The starting design is a nanobody modelled against a YmaF family protein from Eubacteriales, sitting on a patch of strands and neighbouring loops. Nothing here was tested at the bench: structures and binding effects alike are computed.

Target sequence, possibly a single domain: MYTKPYDCRKQKHVHEITGSTKIFNECDDCHNHRFCTVSGEAIYTNDKRDHFHEVKFHTDFSDEHFHEFCGKTSGAINVGNGKHVHFLKDFTEEEDGHKHEFQVATVIESPIDFKKH

Starting nanobody: QVQLVESGGGLAQAGGSLRLSCAASGRTSDVILWAWFRQPPGKEREFVAAGLYDMSITYYADSVKGRFTISRDNAKNTVYLQMNSLKPEDTAVYYCAAYTFDYYDDSNYYVYWGQGTQVTVSS

Co-folded model of the target and the binder:
């Protein structure tokens, strides 16, 4: 006996996100920051053919400050086996007179709840 | 614009190894993700591997995990796919892809594709 397929289009999912900012390098101030967070749940486009996730984080404390970020991912990028990731390329909020650019991909969606046949 | 040219394909025996190269040119600094896809005979194109622009995070299809490794030589603007422990099921045309982010469109990224390189693995 086998279980029937589940309609995953209504399943809530999130993505874990880990990354580092690019190095800020002006005169004698050279540093970067790291972050680790979990996205919000999927937000579908108006035509329901794609989705994105909101992302909010604080970086680690480094060089006597930290940065915040609030924004959203790209649409979904399929990476095989029915799984997907998202991209985010943006700048942190300004702190200590500067911003940091960062680029990150999420890990695949979570939770993983079944295999399709 | 980004242009991609794959090379290194060919014939291999099961259990053997091949290394594919993807030479990139153009605005490669705009790339946020590098990827390899493949199209087996009579099947749709399927994901193989991907790496963030600096390769700090990589992803692999379950069928190739532990056998294939994506990497990049930033100085030569070249992305590689090292394929070890090859199986007949790995026979396909392999494509390199470069993903770029479009700041002006909330849902869009653009993907540049190479022309592909044939890999054939015999028993």
């Amino acid at each position: 006996m086998y279980t029937k397929p589940y309609d995953c289009r209504k399943q809530k999912h999130v993505h874990e996100i880990t990354g580092s900012t690019k190095i800020f390098n002006e005169c004698d101030d050279c540093h970067n920051h790291r972050f680790c967070t979990v996205s919000g749940e999927a937000i579908y486009t108006n035509d329901k053919r794609d989705h994105f996730h909101e992302v909010k984080f604080h970086t680690d404390f480094s060089d006597e400050h930290f940065h915040e970020f609030c924004g959203k991912t790209s649409g979904a990028i399929n990476v095989g086996n029915g799984k997907h990731v998202h991209f985010l390329k943006d700048f942190t909020e300004e702190e200590d007179g500067h911003k940091h650019e960062f680029q990150v991909a999420t890990v695949i969606e979570s939770p993983i709840d079944f295999k399709k046949h | 614009q980004v242009q991609l040219v794959e090379s290194g394909g060919g014939l291999a025996q099961a259990g053997g190894s091949l290394r594919l190269s993807c030479a990139a040119s153009g605005r490669t600094s705009d790339v946020i993700l590098w990827a390899w896809f493949r199209q087996p005979p009579g099947k749709e194109r399927e994901f193989v591997a991907a790496g963030l622009y600096d390769m700090s995070i990589t992803y692999y299809a379950d069928s190739v995990k532990g056998r294939f490794t994506i990497s990049r030589d930033n100085a030569k603007n070249t992305v590689y796919l090292q394929m070890n422990s090859l199986k007949p099921e790995d026979t396909a045309v392999y494509y390199c892809a470069a993903y770029t982010f479009d700041y002006y469109d909330d849902s869009n990224y653009y993907v540049y594709w190479g022309q592909g390189t044939q890999v054939t693995v015999s028993s």

Numbering runs sequentially along each chain, not by an antibody scheme. The binder's I32 and L33 in CDR1 lie against target F87. In CDR2, L52 meets target A105, while Y59 rests on target V85 and hydrogen-bonds to the backbone of T106. In CDR3, Y99 covers target I77 and F87, F101 and Y103 meet target K89, and Y109 touches target I77 and hydrogen-bonds to the backbone of A76. From the framework, F47 lies over target V79 and G80, and D62 hydrogen-bonds to target N81.

Every substitution is made in the binder, on the best design so far, called the template.

Q: What does Y53S in CDR2 do?

A: The design ranks lower. The tyrosine only grazes target Q103, yet with serine the binder cannot be placed reliably. Even this lightly engaged ring may provide useful bulk.

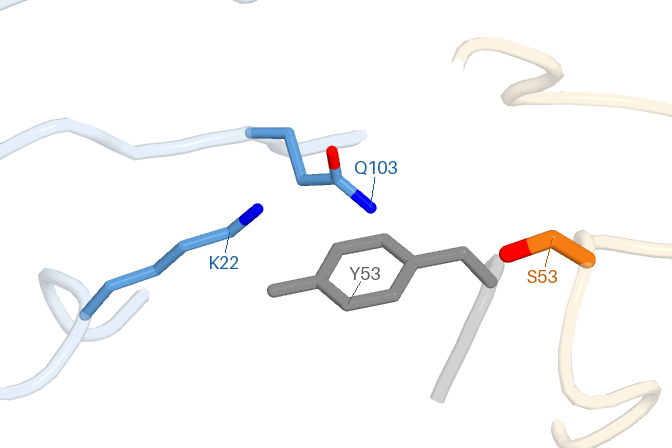
Y53S is shown near target K22 and Q103, with the old side chain gray, the new one orange and target residues blue. Each close-up shows one of several predicted models, with close polar atoms joined by dashes; the discussion ignores those that don't recur across predictions.

Q: How do V31T in CDR1 and L52N in CDR2 fare together?

A: The pair is predicted to diminish binding. In the template, V31 brushes target Q103 and L52 rests on target A105; the variant's pose is uncertain. Both substitutions put polar groups on greasy side chains, which may suit the alanine's methyl group poorly, but their effects cannot be separated.

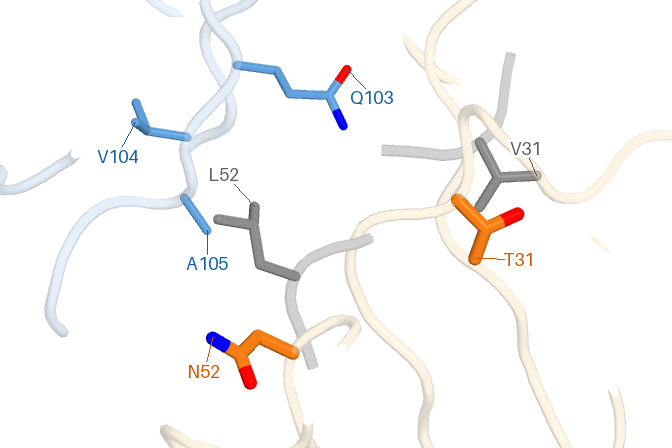
L52N and V31T are shown with target Q103, V104 and A105.

Q: What follows from S107H in CDR3?

A: The modelled interface improves. Serine hardly reaches target D50 and G75. Histidine lies against D50 and hydrogen-bonds to it, and its backbone forms a hydrogen bond with that of G75. A longer side chain able to donate to a carboxylate plausibly suits this polar edge. S107H joins the template.

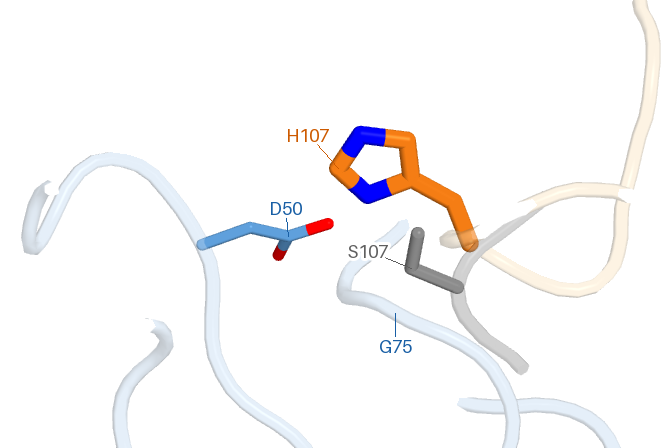
S107H is shown with target D50 and G75.

Q: What is the effect of L33P in CDR1?

A: This design is predicted to bind more weakly. Leucine sits against target F87, whereas the proline variant has no dependable pose. Proline reaches less far and constrains the backbone, and either could disturb the fit against that ring.

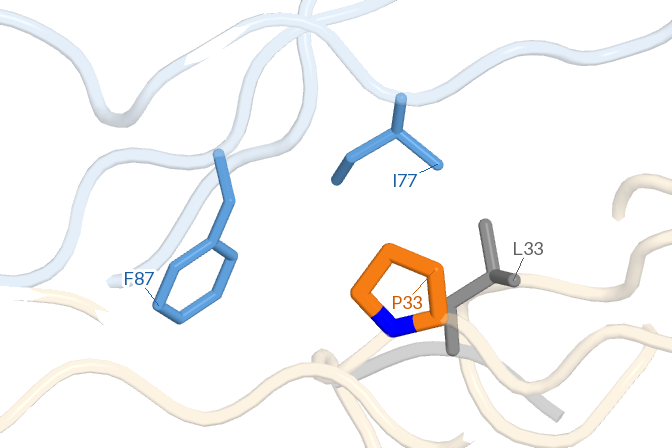
L33P is shown with target I77 and F87.

Q: How does Y104H in CDR3 compare?

A: It ranks lower. Neither residue keeps a steady contact with the target, but the pose shifts and binder D30 loses a salt bridge to target K89. The effect seems indirect, perhaps through the shape of the loop.

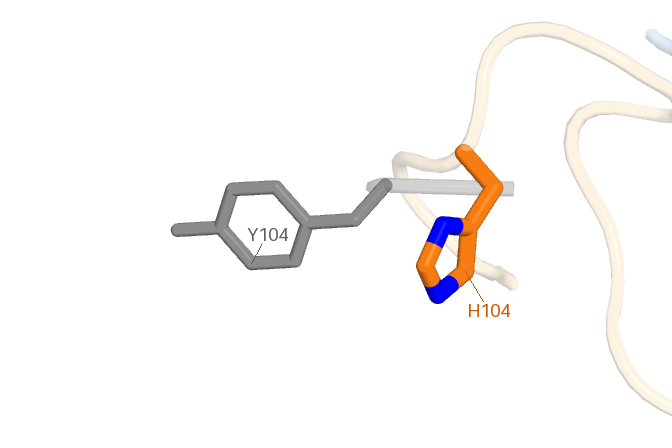
Y104H is shown with no target residue close enough to draw.

Q: What happens with Y103D in CDR3?

A: The modelled interface deteriorates sharply. In this template the tyrosine only skims target K89, and although aspartate might seem a natural partner for lysine, no reliable pose emerges. So light a contact does not explain so large a loss; the ring may help organize CDR3.

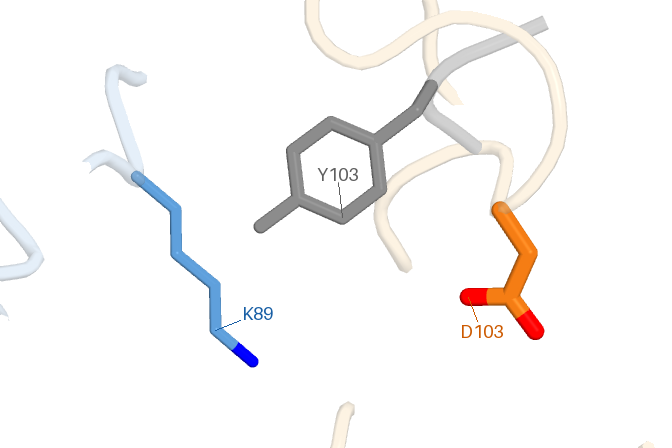
Y103D, laid onto the earlier design's pose, is shown with target K89.

Q: What comes of Y99K in CDR3?

A: Predicted binding falls steeply. Tyrosine leans on target I77, and with lysine the binder's position becomes uncertain. Putting a flexible, charged chain against a hydrophobic residue probably costs both fit and the energy of shedding water.

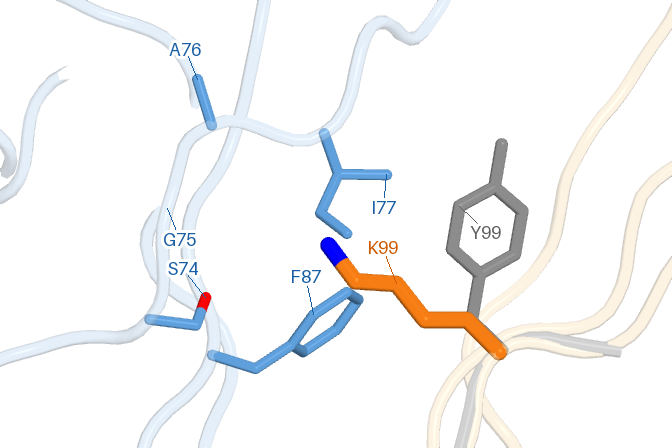
Y99K, laid onto the earlier design's pose, is shown with target S74, G75, A76, I77 and F87.

Q: How does Y59V in CDR2 perform?

A: It ranks far lower. Tyrosine spans target V79, V85 and I108 in the template, while the valine design has no trustworthy placement. Valine is hydrophobic too, but likely too short to cover this cluster.

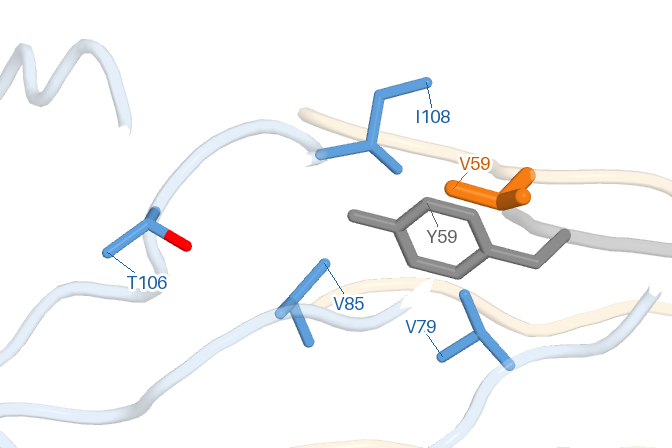
Y59V is shown with target V79, V85, T106 and I108.

Q: And Y59H at the same position?

A: This design is predicted to bind much more weakly, and its pose is also unresolved. Histidine keeps a ring but is smaller and more polar. Together, the two variants suggest that target V79, V85 and I108 need both reach and a broad nonpolar face.

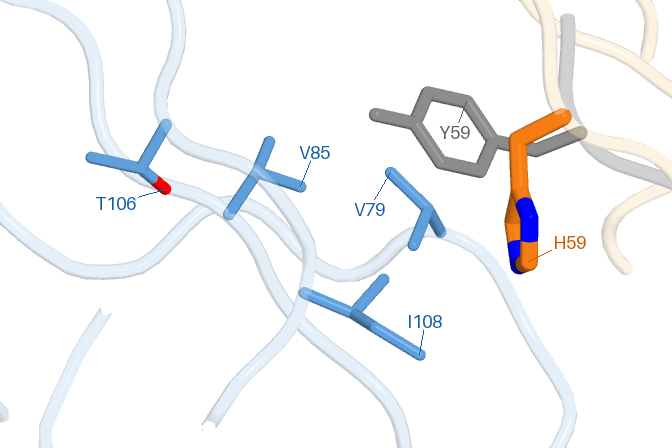
Y59H is shown with target V79, V85, T106 and I108.

Q: What results from combining Y53S in CDR2 with Y109L in CDR3?

A: The modelled interface deteriorates badly. In the template, Y53 rests on target Q103, and Y109 lies along target G75 and I77 while hydrogen-bonding to the backbone of A76. The variant cannot be positioned with confidence. Leucine lacks tyrosine's flat ring and hydroxyl, but Y53S already ranked lower alone, so Y109L's share is unknown.

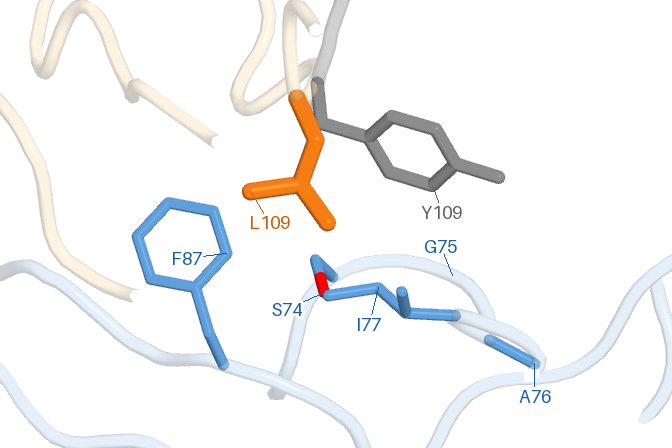
Y109L is shown with target S74, G75, A76, I77 and F87.

Q: Where does L33W in CDR1 land?

A: It ranks far lower. Leucine's contact with target F87 gives way to an uncertain pose. Tryptophan may crowd the space, and given the proline result, this position seems to need a closely matched shape.

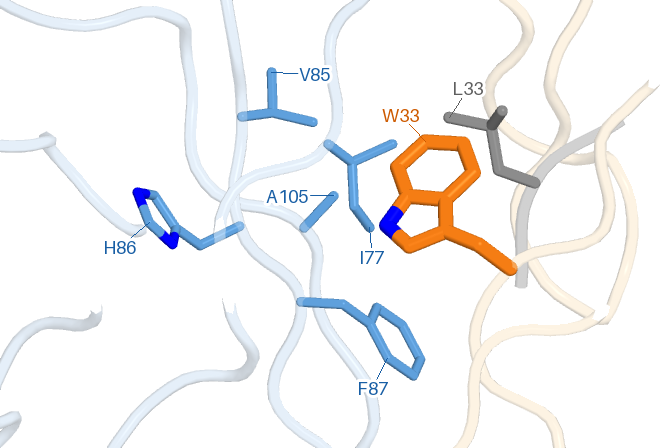
L33W is shown with target I77, V85, H86, F87 and A105.

Q: What does Y53W in CDR2 bring?

A: It is predicted to boost binding greatly. Tyrosine contacts target Q103, and tryptophan keeps that contact while extending to V104. The broader ring probably covers more of this strand, consistent with the loss seen for little serine. Y53W is carried forward alongside S107H.

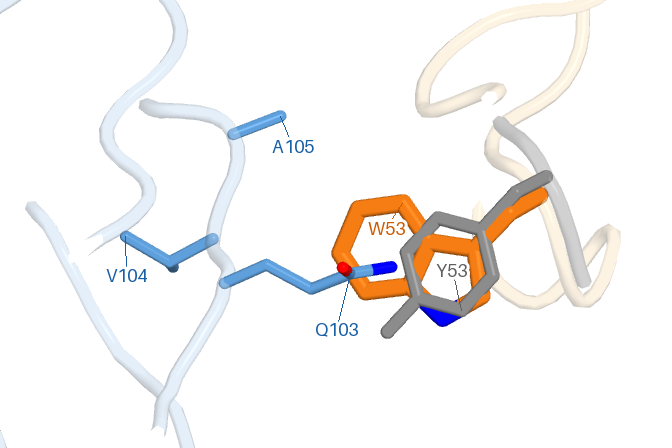
Y53W is shown with target Q103, V104 and A105.

Q: How do F101L and Y104H, both in CDR3, work together?

A: The design ranks higher. F101 touches target F87, L88 and K89; leucine keeps the hydrophobic pair and lets go of K89. Position 104 still has no steady partner. Elsewhere, binder L52 gains contact with target F87, and H107 with target K72, suggesting a subtle resettling. Y104H alone ranked lower on an earlier template and F101L is never tried alone, so neither can take the credit. Both enter the template.

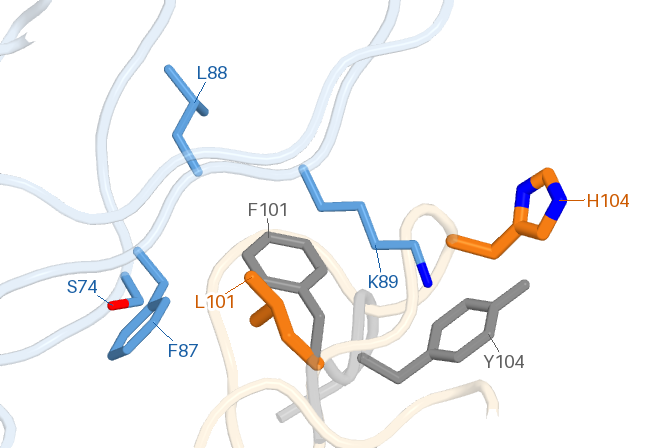
F101L and Y104H are shown with target S74, F87, L88 and K89.

Q: What about N108D with Y110N in CDR3?

A: The ranking is about the same. Neither position holds a steady target contact before or after, so the added charge and lost ring appear to matter little. The template stays.

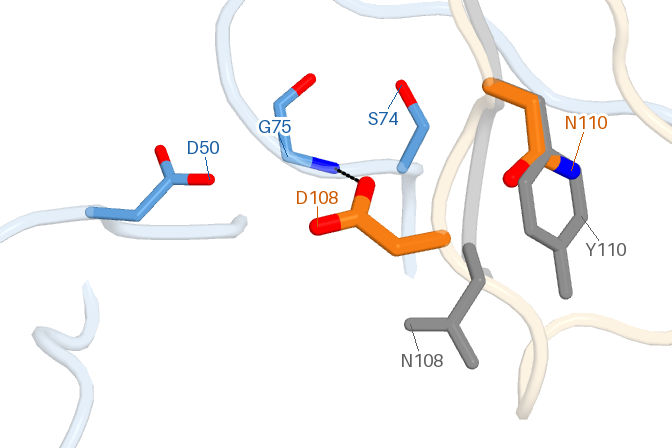
N108D and Y110N are shown with target D50, S74 and G75.

Q: What does N108D do alone?

A: Predicted binding is essentially unchanged. Aspartate, like the similarly sized asparagine, finds no lasting partner on the target, and it is not kept.

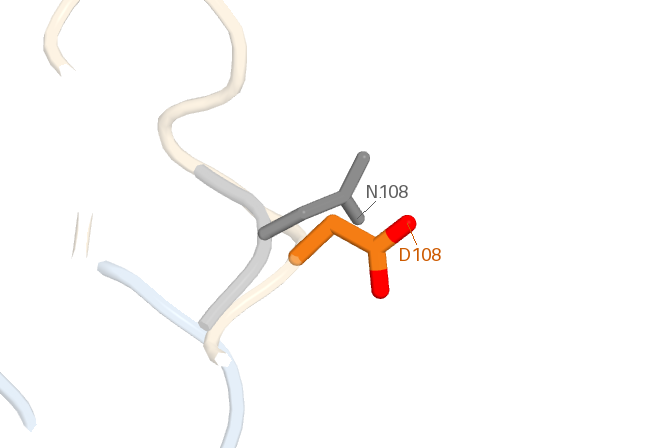
N108D is shown with no target residue close enough to draw.

Q: And Y110N alone?

A: The modelled interface holds about level. Neither side chain engages the target steadily, and this substitution is not kept either. The separate results suggest that the pair was not hiding opposing effects.

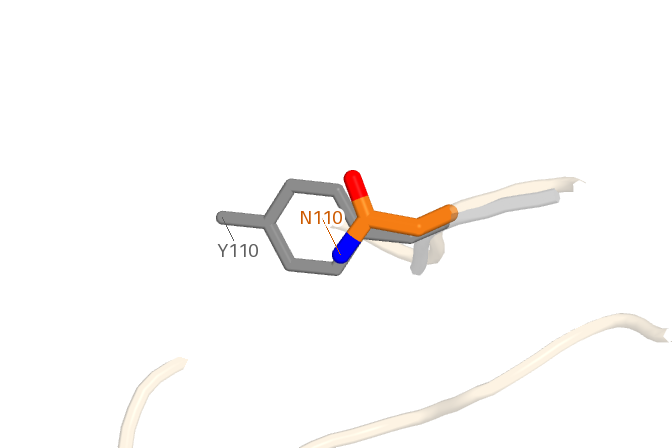
Y110N is shown with no target residue close enough to draw.

The best design carries Y53W, F101L, Y104H and S107H. It ranks far higher than the start, and its interface is predicted with confidence.

Final nanobody: QVQLVESGGGLAQAGGSLRLSCAASGRTSDVILWAWFRQPPGKEREFVAAGLWDMSITYYADSVKGRFTISRDNAKNTVYLQMNSLKPEDTAVYYCAAYTLDYHDDHNYYVYWGQGTQVTVSS

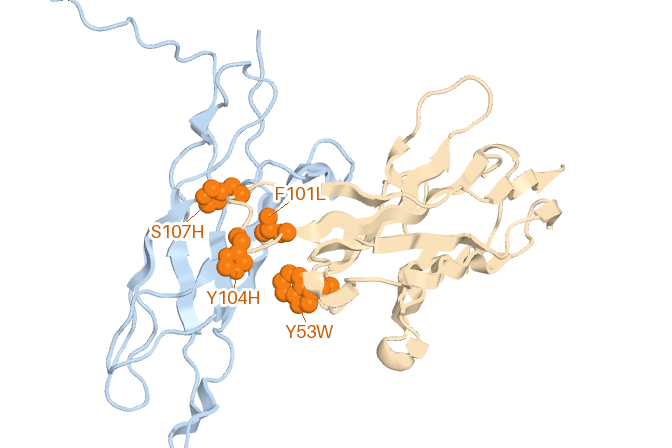
The whole final complex is shown with the target pale blue, the binder pale orange and side chains that differ from the start as orange spheres.

The predictions favor a binder that covers this target's hydrophobic strand residues with well-fitted side chains. Target F87 is central, met by binder I32, L33, L52, W53 and L101. Position 33 does best with medium-sized leucine, while 53 rewards a large aromatic that also reaches target Q103 and V104. Tyrosine is favored at 59 over target V79 and V85, at 99 against target I77, and at 103, which ends up beside target F91.

Binder F47 over target V79 and G80, Y109 along target G75 to I77, and hydrogen bonds from Y60 and D62 to target N81 complete the site, though none is tested in isolation. Histidine is favored over serine at the edge position 107, where its final partner is target K72, rather than D50.

The predictions argue against shrinking the rings at 53 and 59, putting lysine at 99 or aspartate at 103, and using proline or tryptophan at 33. Positions 108 and 110 tolerate the substitutions tried, but position 104 shows that even a residue without steady target contact can move the modelled pose.